Biochemist: The target comes from a bacterial histidine kinase: MNGGFLFRQKMTPSGWKEHEQFNRKIVASAPVGICILRTLDGTNILSNELAHNYLNMLTHEDRQRLTQIICGQQVNFVDVLTSNNTNLQISFVHSRYRNENVAICVLVDVSARVKMEESLQEMAQAAEQASQSKSMFLATVSHETAHAAVRNYR

The starting design is a 91-residue minibinder: DVDELYERASRLIGDKDSDKDELRDILFEFVEILFERQEAFEELTEDFDDEEEREYYEELLEEEIEELQSAVIDIFSFLNEDDDDDDDDDD

A model of the two together, with the target as the first chain:
Amino acid sequence: MNGGFLFRQKMTPSGWKEHEQFNRKIVASAPVGICILRTLDGTNILSNELAHNYLNMLTHEDRQRLTQIICGQQVNFVDVLTSNNTNLQISFVHSRYRNENVAICVLVDVSARVKMEESLQEMAQAAEQASQSKSMFLATVSHETAHAAVRNYR
Amino acid sequence: DVDELYERASRLIGDKDSDKDELRDILFEFVEILFERQEAFEELTEDFDDEEEREYYEELLEEEIEELQSAVIDIFSFLNEDDDDDDDDDD
Repeated sequence: MNGGFLFRQKMTPSGWKEHEQFNRKIVASAPVGICILRTLDGTNILSNELAHNYLNMLTHEDRQRLTQIICGQQVNFVDVLTSNNTNLQISFVHSRYRNENVAICVLVDVSARVKMEESLQEMAQAAEQASQSKSMFLATVSHETAHAAVRNYR
Repeated sequence: DVDELYERASRLIGDKDSDKDELRDILFEFVEILFERQEAFEELTEDFDDEEEREYYEELLEEEIEELQSAVIDIFSFLNEDDDDDDDDDD
């Protein structure tokens, strides 16, 4: 047996997948950027090429803000709109490396998800407007029916 | 080495009382190995003139890189999402 994938065998769709279905936000089949940042100053210690490219899409101000958020340790992720209109979700886990505090970061392009969520919100708003128009129409019909009912009621 | 990391990670993820500091250490080691393999993959195009031999090693490294990335993402997801087990009487 190839023991190098015991982790994967325990992650077959039996029990593990059912328990972790709501975690699909991070584990979508999209390529991911992975980097290690020093929490003190945001220095990029190691990164894959995709993470390097994503980090280069951030402005200097966004990099400073990201470093402050990582150092504050109050949230596990941020959403950033880059200068070239990419929606990045940056998630981080704090750890230690050679007596330094670091953040292991996963960067994912969630632009398609954001677009889908915006479309669903627009559909919900349109359904609400249609419901309001229907309610106004029904109120009008009920007013006419109430007039007729009062006349017959006497 | 790598097999040992997979076994340790698999044991720790299956137990929600597990030592998360150890799991963070394992995550860091997986990331370092992943980066070493990705760098080795990029160097293959420069080291081989034989296309068939290069493709063979590329496939082996691509499979290992995919496994390592999957392990990193699974550990990362567990550390970030499963911390919601805590008290939840609506904030």

Where do they meet?

Structural biologist: The structures and outcomes here are all computational predictions, not experimental measurements. The site is a largely hydrophobic strand surface. From the binder's second helix, L27, F28, V31 and F35 cover target I34, I36, L46, Y97 and I104. From the third, I73 and F76 lie against a patch including target V93 and V106. In the first, I13 meets target W16.

Biochemist: What does S10G do in the binder's first helix?

Structural biologist: The mutant ranks lower. Serine has no lasting target contact, and glycine only grazes target W16 as the binder repositions. Glycine's flexibility may weaken the helix.

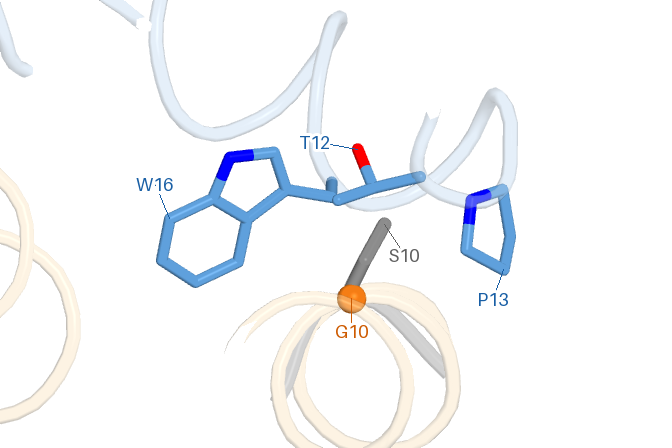
S10G near target T12, P13 and W16, with the old side chain gray, the new one orange and target residues blue. The close-ups each come from a single predicted structure, whose polar contacts are dashed; the text goes by what most predictions agree on, which may be fewer bonds.

Biochemist: And D3Q in the first helix, with E66W, L68W and N80S in the third?

Structural biologist: They are strongly disfavored by the calculation. Only N80 touches the target beforehand, lightly, around target N76 and F92. The mutant cannot be placed reliably, and no single swap can be blamed.

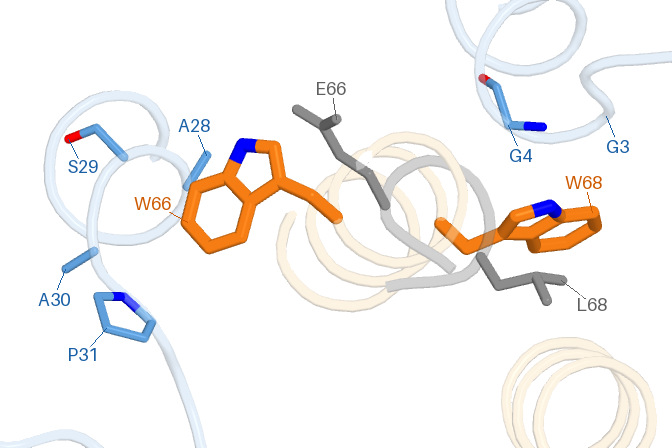
E66W and L68W with target G3, G4 and A28 to P31.

Biochemist: What about F76W in the third helix?

Structural biologist: It ranks far lower. Phenylalanine lies against target S91, F92, V93, I104, C105 and V106, while tryptophan leaves the binder's position uncertain. The larger ring probably does not fit.

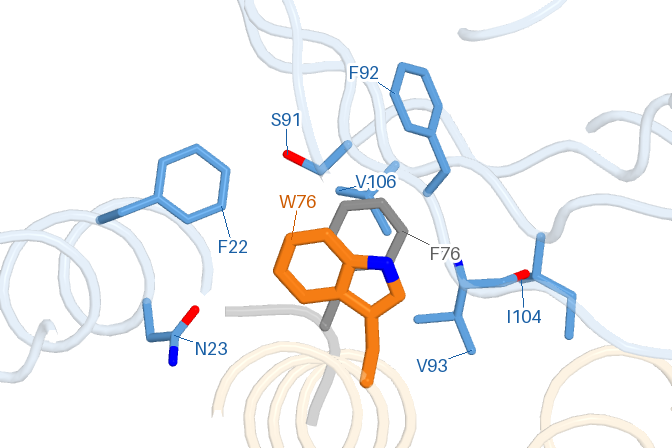
F76W with target S91, F92, V93, I104 and V106.

Biochemist: And S70V, in the same helix?

Structural biologist: That is predicted to impair binding. Serine has no regular target partner, and the mutant yields no trustworthy arrangement, so contacts cannot explain it. Valine's branching may suit the helix poorly.

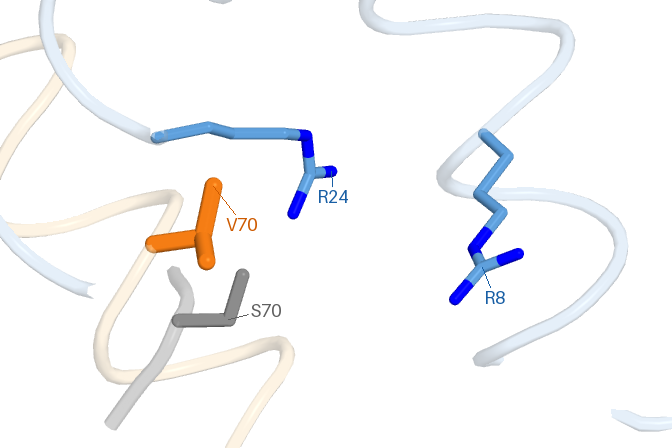
S70V with target R8 and R24.

Biochemist: How does F76V fare?

Structural biologist: It ranks higher and becomes the incumbent. Valine keeps target V93 and V106 but gives up the ring's other contacts, and binder I73 leaves target V27 as the helices resettle. Together with the tryptophan result, this suggests that a compact hydrophobic side chain lets the binder sit better.

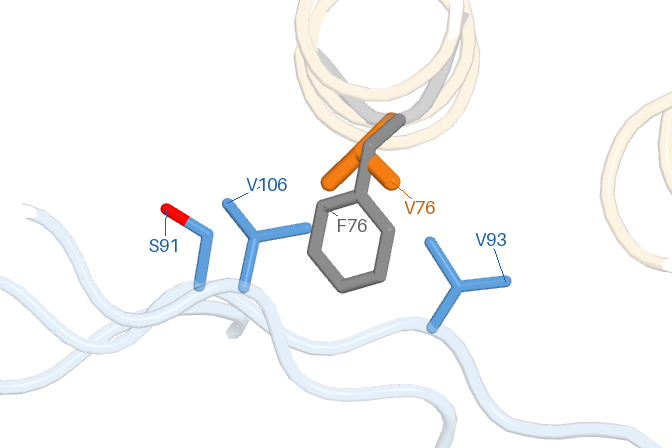
F76V with target S91, V93 and V106.

Biochemist: What of R37Y in the second helix?

Structural biologist: The calculation disfavors it. Arginine has no persistent target contact, and tyrosine merely brushes target F7. That may be too little to repay replacing a charged, well-solvated side chain.

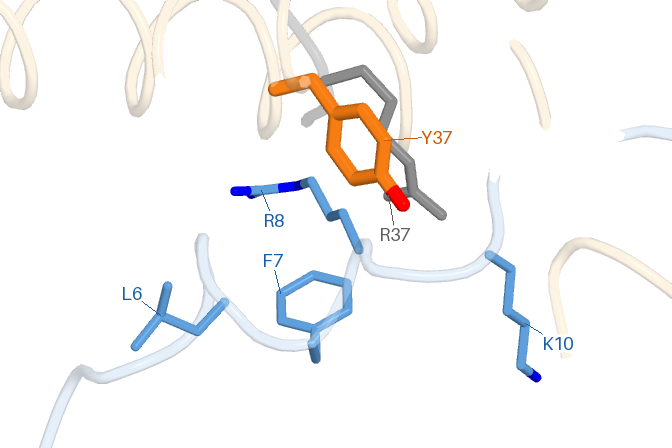
R37Y with target L6, F7, R8 and K10.

Biochemist: And R37K?

Structural biologist: It ranks about level, so the incumbent stays. Lysine keeps the positive charge and, like arginine, does not engage the target.

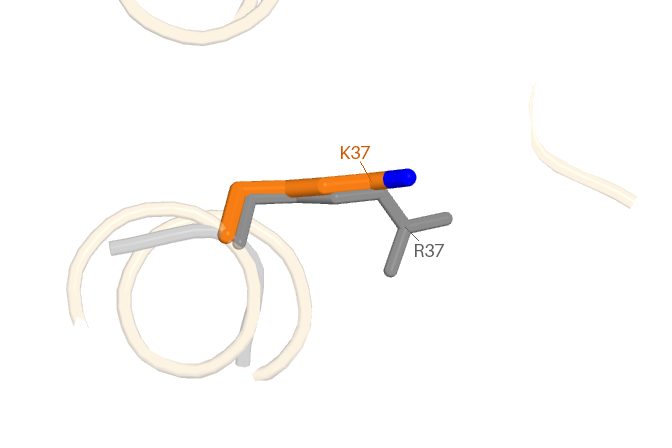
R37K, with no target residue near enough to show.

Biochemist: What about L27F in the second helix with E64K in the third?

Structural biologist: The pair is predicted to impair binding severely. L27 rests on target I104, E64 has no target partner, and the mutant has no dependable placement. Crowding by the ring is plausible, but the charge reversal could also matter.

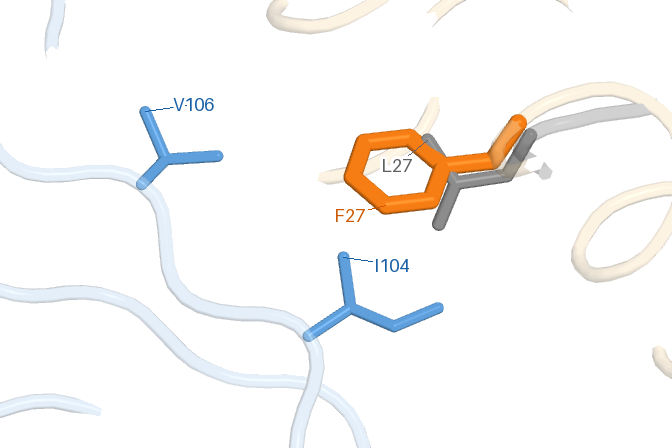
L27F with target I104 and V106.

Biochemist: And I73A with D83K, both in the third helix?

Structural biologist: This mutant ranks higher and takes over as incumbent. Position 73 trades contact with target V32 for a light touch on V106. Lysine skims target Q73, V75 and N76, where aspartate had no steady contact. The binder shifts: its Q69 meets target I34 and hydrogen-bonds to N48, its V31 moves from target I34 to I36, and its F28 leaves target I36 and I104. The smaller alanine may permit this, though neither swap is tested alone.

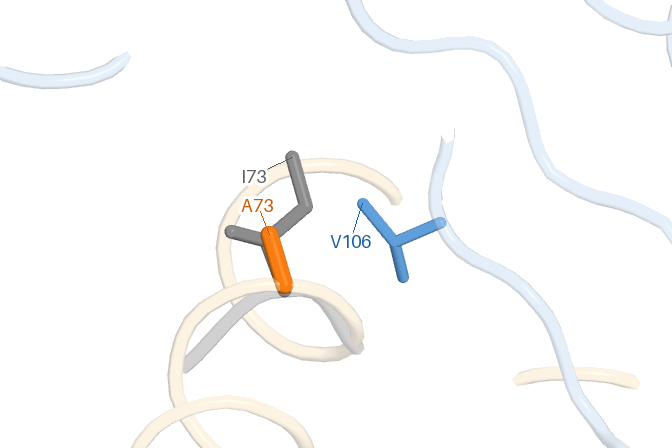
I73A with target V106.

Biochemist: What does D90N do near the binder's C-terminus?

Structural biologist: The ranking hardly moves, and the swap is not kept. Neither side chain holds on to the target, so this charge seems unimportant.

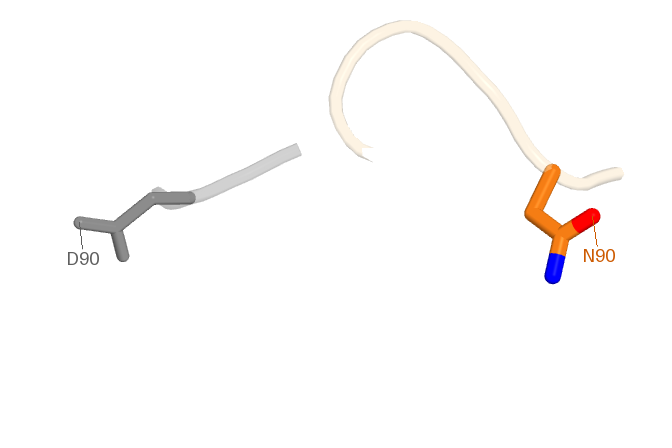
D90N, with no target residue close enough to draw.

Biochemist: And S10G combined with V31I in the second helix?

Structural biologist: Together they rank lower. Position 10 has no steady contact either way. Valine touches target I36 and I104, whereas isoleucine retains only I104, and binder Q69 loses its bond to target N48. Since S10G was disfavored earlier, V31I need not be responsible.

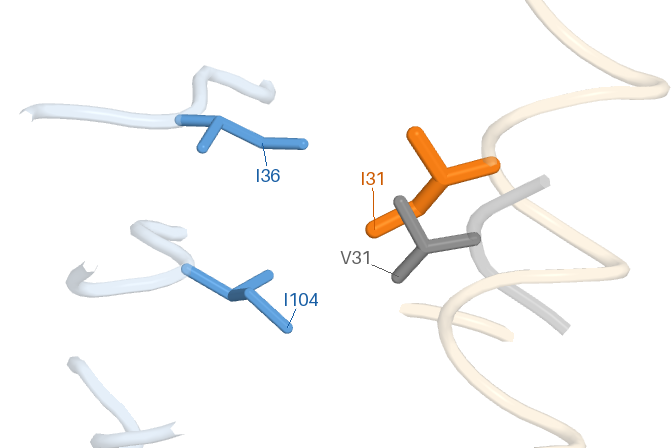
V31I with target I36 and I104.

Biochemist: What about L68N in the third helix?

Structural biologist: The calculation strongly disfavors it. Neither residue engages the target, yet the binder moves and its Q69 bond to target N48 disappears. Leucine may support the binder's own fold, which polar asparagine, a poor helix former, would do less well.

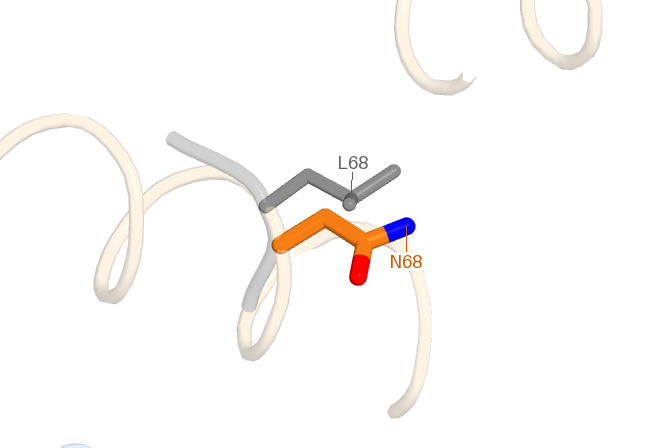
L68N, with no target residue within drawing range.

Biochemist: And F35Y in the second helix with E66L in the third?

Structural biologist: That mutant ranks much lower. Phenylalanine lies against target I34, L46, S47 and N48. Tyrosine hydrogen-bonds to their backbone, but loses the nonpolar contact with I34. Binder F28 regains target I104, while Q69 loses its bond to N48. Position 66 stays off the target. Burying a hydroxyl may cost more than its bonds return, although E66L could contribute.

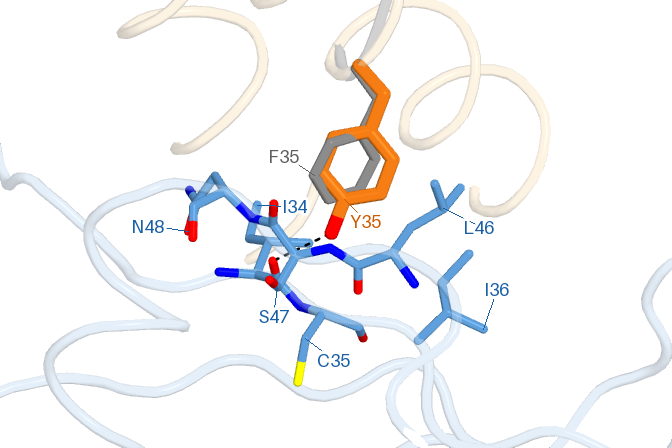
F35Y with target I34, I36, L46, S47 and N48.

Biochemist: What of R24Q in the second helix, with L68F, K83M and D84Y in the third?

Structural biologist: The predicted result is a large loss of binding. Position 24 keeps target V93, F68 reaches target F7, and M83 settles against target N76. Position 84 trades a hydrogen bond to target N76 for contact with F77. Binder Q69 loses its bond to target N48, and binder N80 its backbone bond to target N76. The new hydrophobic contacts apparently do not compensate, but the swaps cannot be separated.

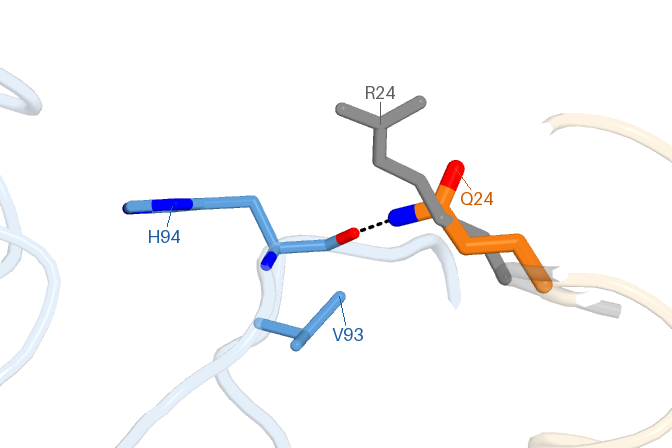
R24Q with target V93 and H94.

Biochemist: How does S70A do?

Structural biologist: It essentially ties with the incumbent, which stays. Alanine just reaches target F5, where serine had no partner, and a hydrogen bond to target N76 from binder K83 replaces one from N80's backbone. Small, unbranched side chains seem tolerated here.

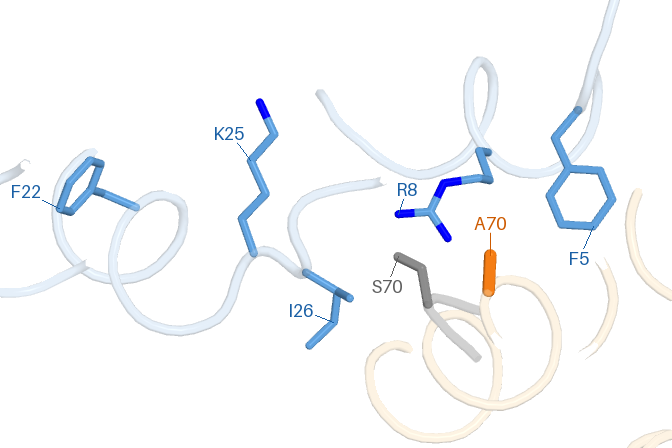
S70A with target F5, R8, F22, K25 and I26.

Biochemist: And I13M, E29D, F35V and E66R, spread over all three helices?

Structural biologist: They rank far below the incumbent. Positions 13, 29 and 66 lack steady target contacts before and after. V35 retains only target L46, giving up I34, S47 and N48. Binder Q69 and N80 lose their bonds to target N48 and the F92 backbone, respectively. Losing the ring is a likely cause, though it is not isolated.

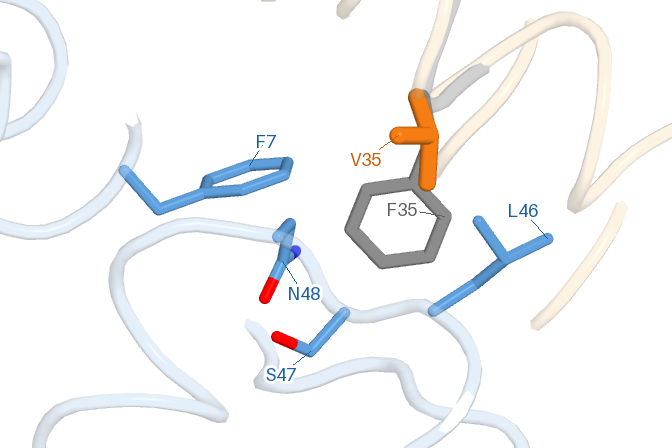
F35V with target F7, L46, S47 and N48.

Biochemist: What about Y56F, Q69E, S70A and S77W, all in the third helix?

Structural biologist: This set is predicted to improve binding and becomes the incumbent. Tryptophan covers target V106 and V108, which serine did not engage. E69 keeps target I34 and the N48 hydrogen bond but releases V32. Positions 56 and 70 make no steady contact. As the binder adjusts, its F35 gains target I36, A73 settles onto target V106, Q38 bonds to the target's S47 backbone, and R24 leaves target V93. The added hydrophobic cover is an attractive explanation, but the credit belongs to the group.

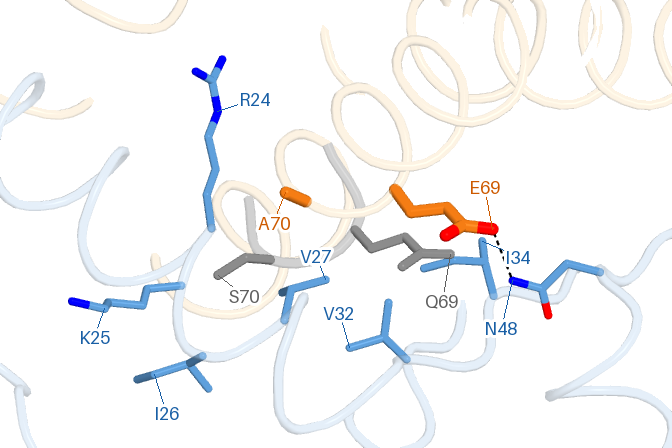
Q69E and S70A with target R24 to V27, V32, I34 and N48.

Biochemist: Which design is best overall?

Structural biologist: That last mutant, carrying Y56F, Q69E, S70A, I73A, F76V, S77W and D83K. It ranks far above the start, with a confidently predicted interface: DVDELYERASRLIGDKDSDKDELRDILFEFVEILFERQEAFEELTEDFDDEEEREFYEELLEEEIEELEAAVADIVWFLNEDKDDDDDDDD

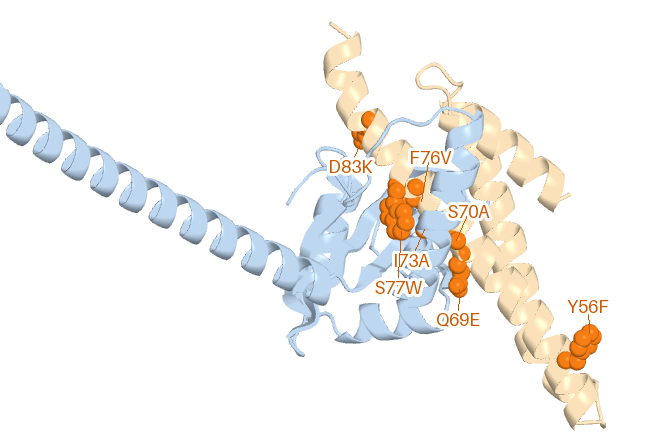
The final complex, with the target pale blue, the binder pale orange and side chains changed from the start as orange spheres.

Biochemist: So what does this target want from a binder?

Structural biologist: The predictions favor well-fitted hydrophobic cover of its strands. In the binder's second helix, L27, V31, L34 and the ring of F35 cover target I34, I36, L46, V93 and I104, while F28 meets Y97. In the third, compact V76 suits target V93 and V106, flanked by small A73, large W77 reaching V108, and nonpolar V72 and L79.

Polar side chains secure the edges: binder E69 bonds to target N48, Q38 to the S47 backbone, and N80 to N76 and F92. Several disfavored mutants lose the bond from position 69.

Single swaps argue against tryptophan at binder position 76, glycine at 10, tyrosine at 37, valine at 70 and asparagine at 68. Replacing F35 or enlarging L27 also looks risky, though that evidence comes only from combined swaps.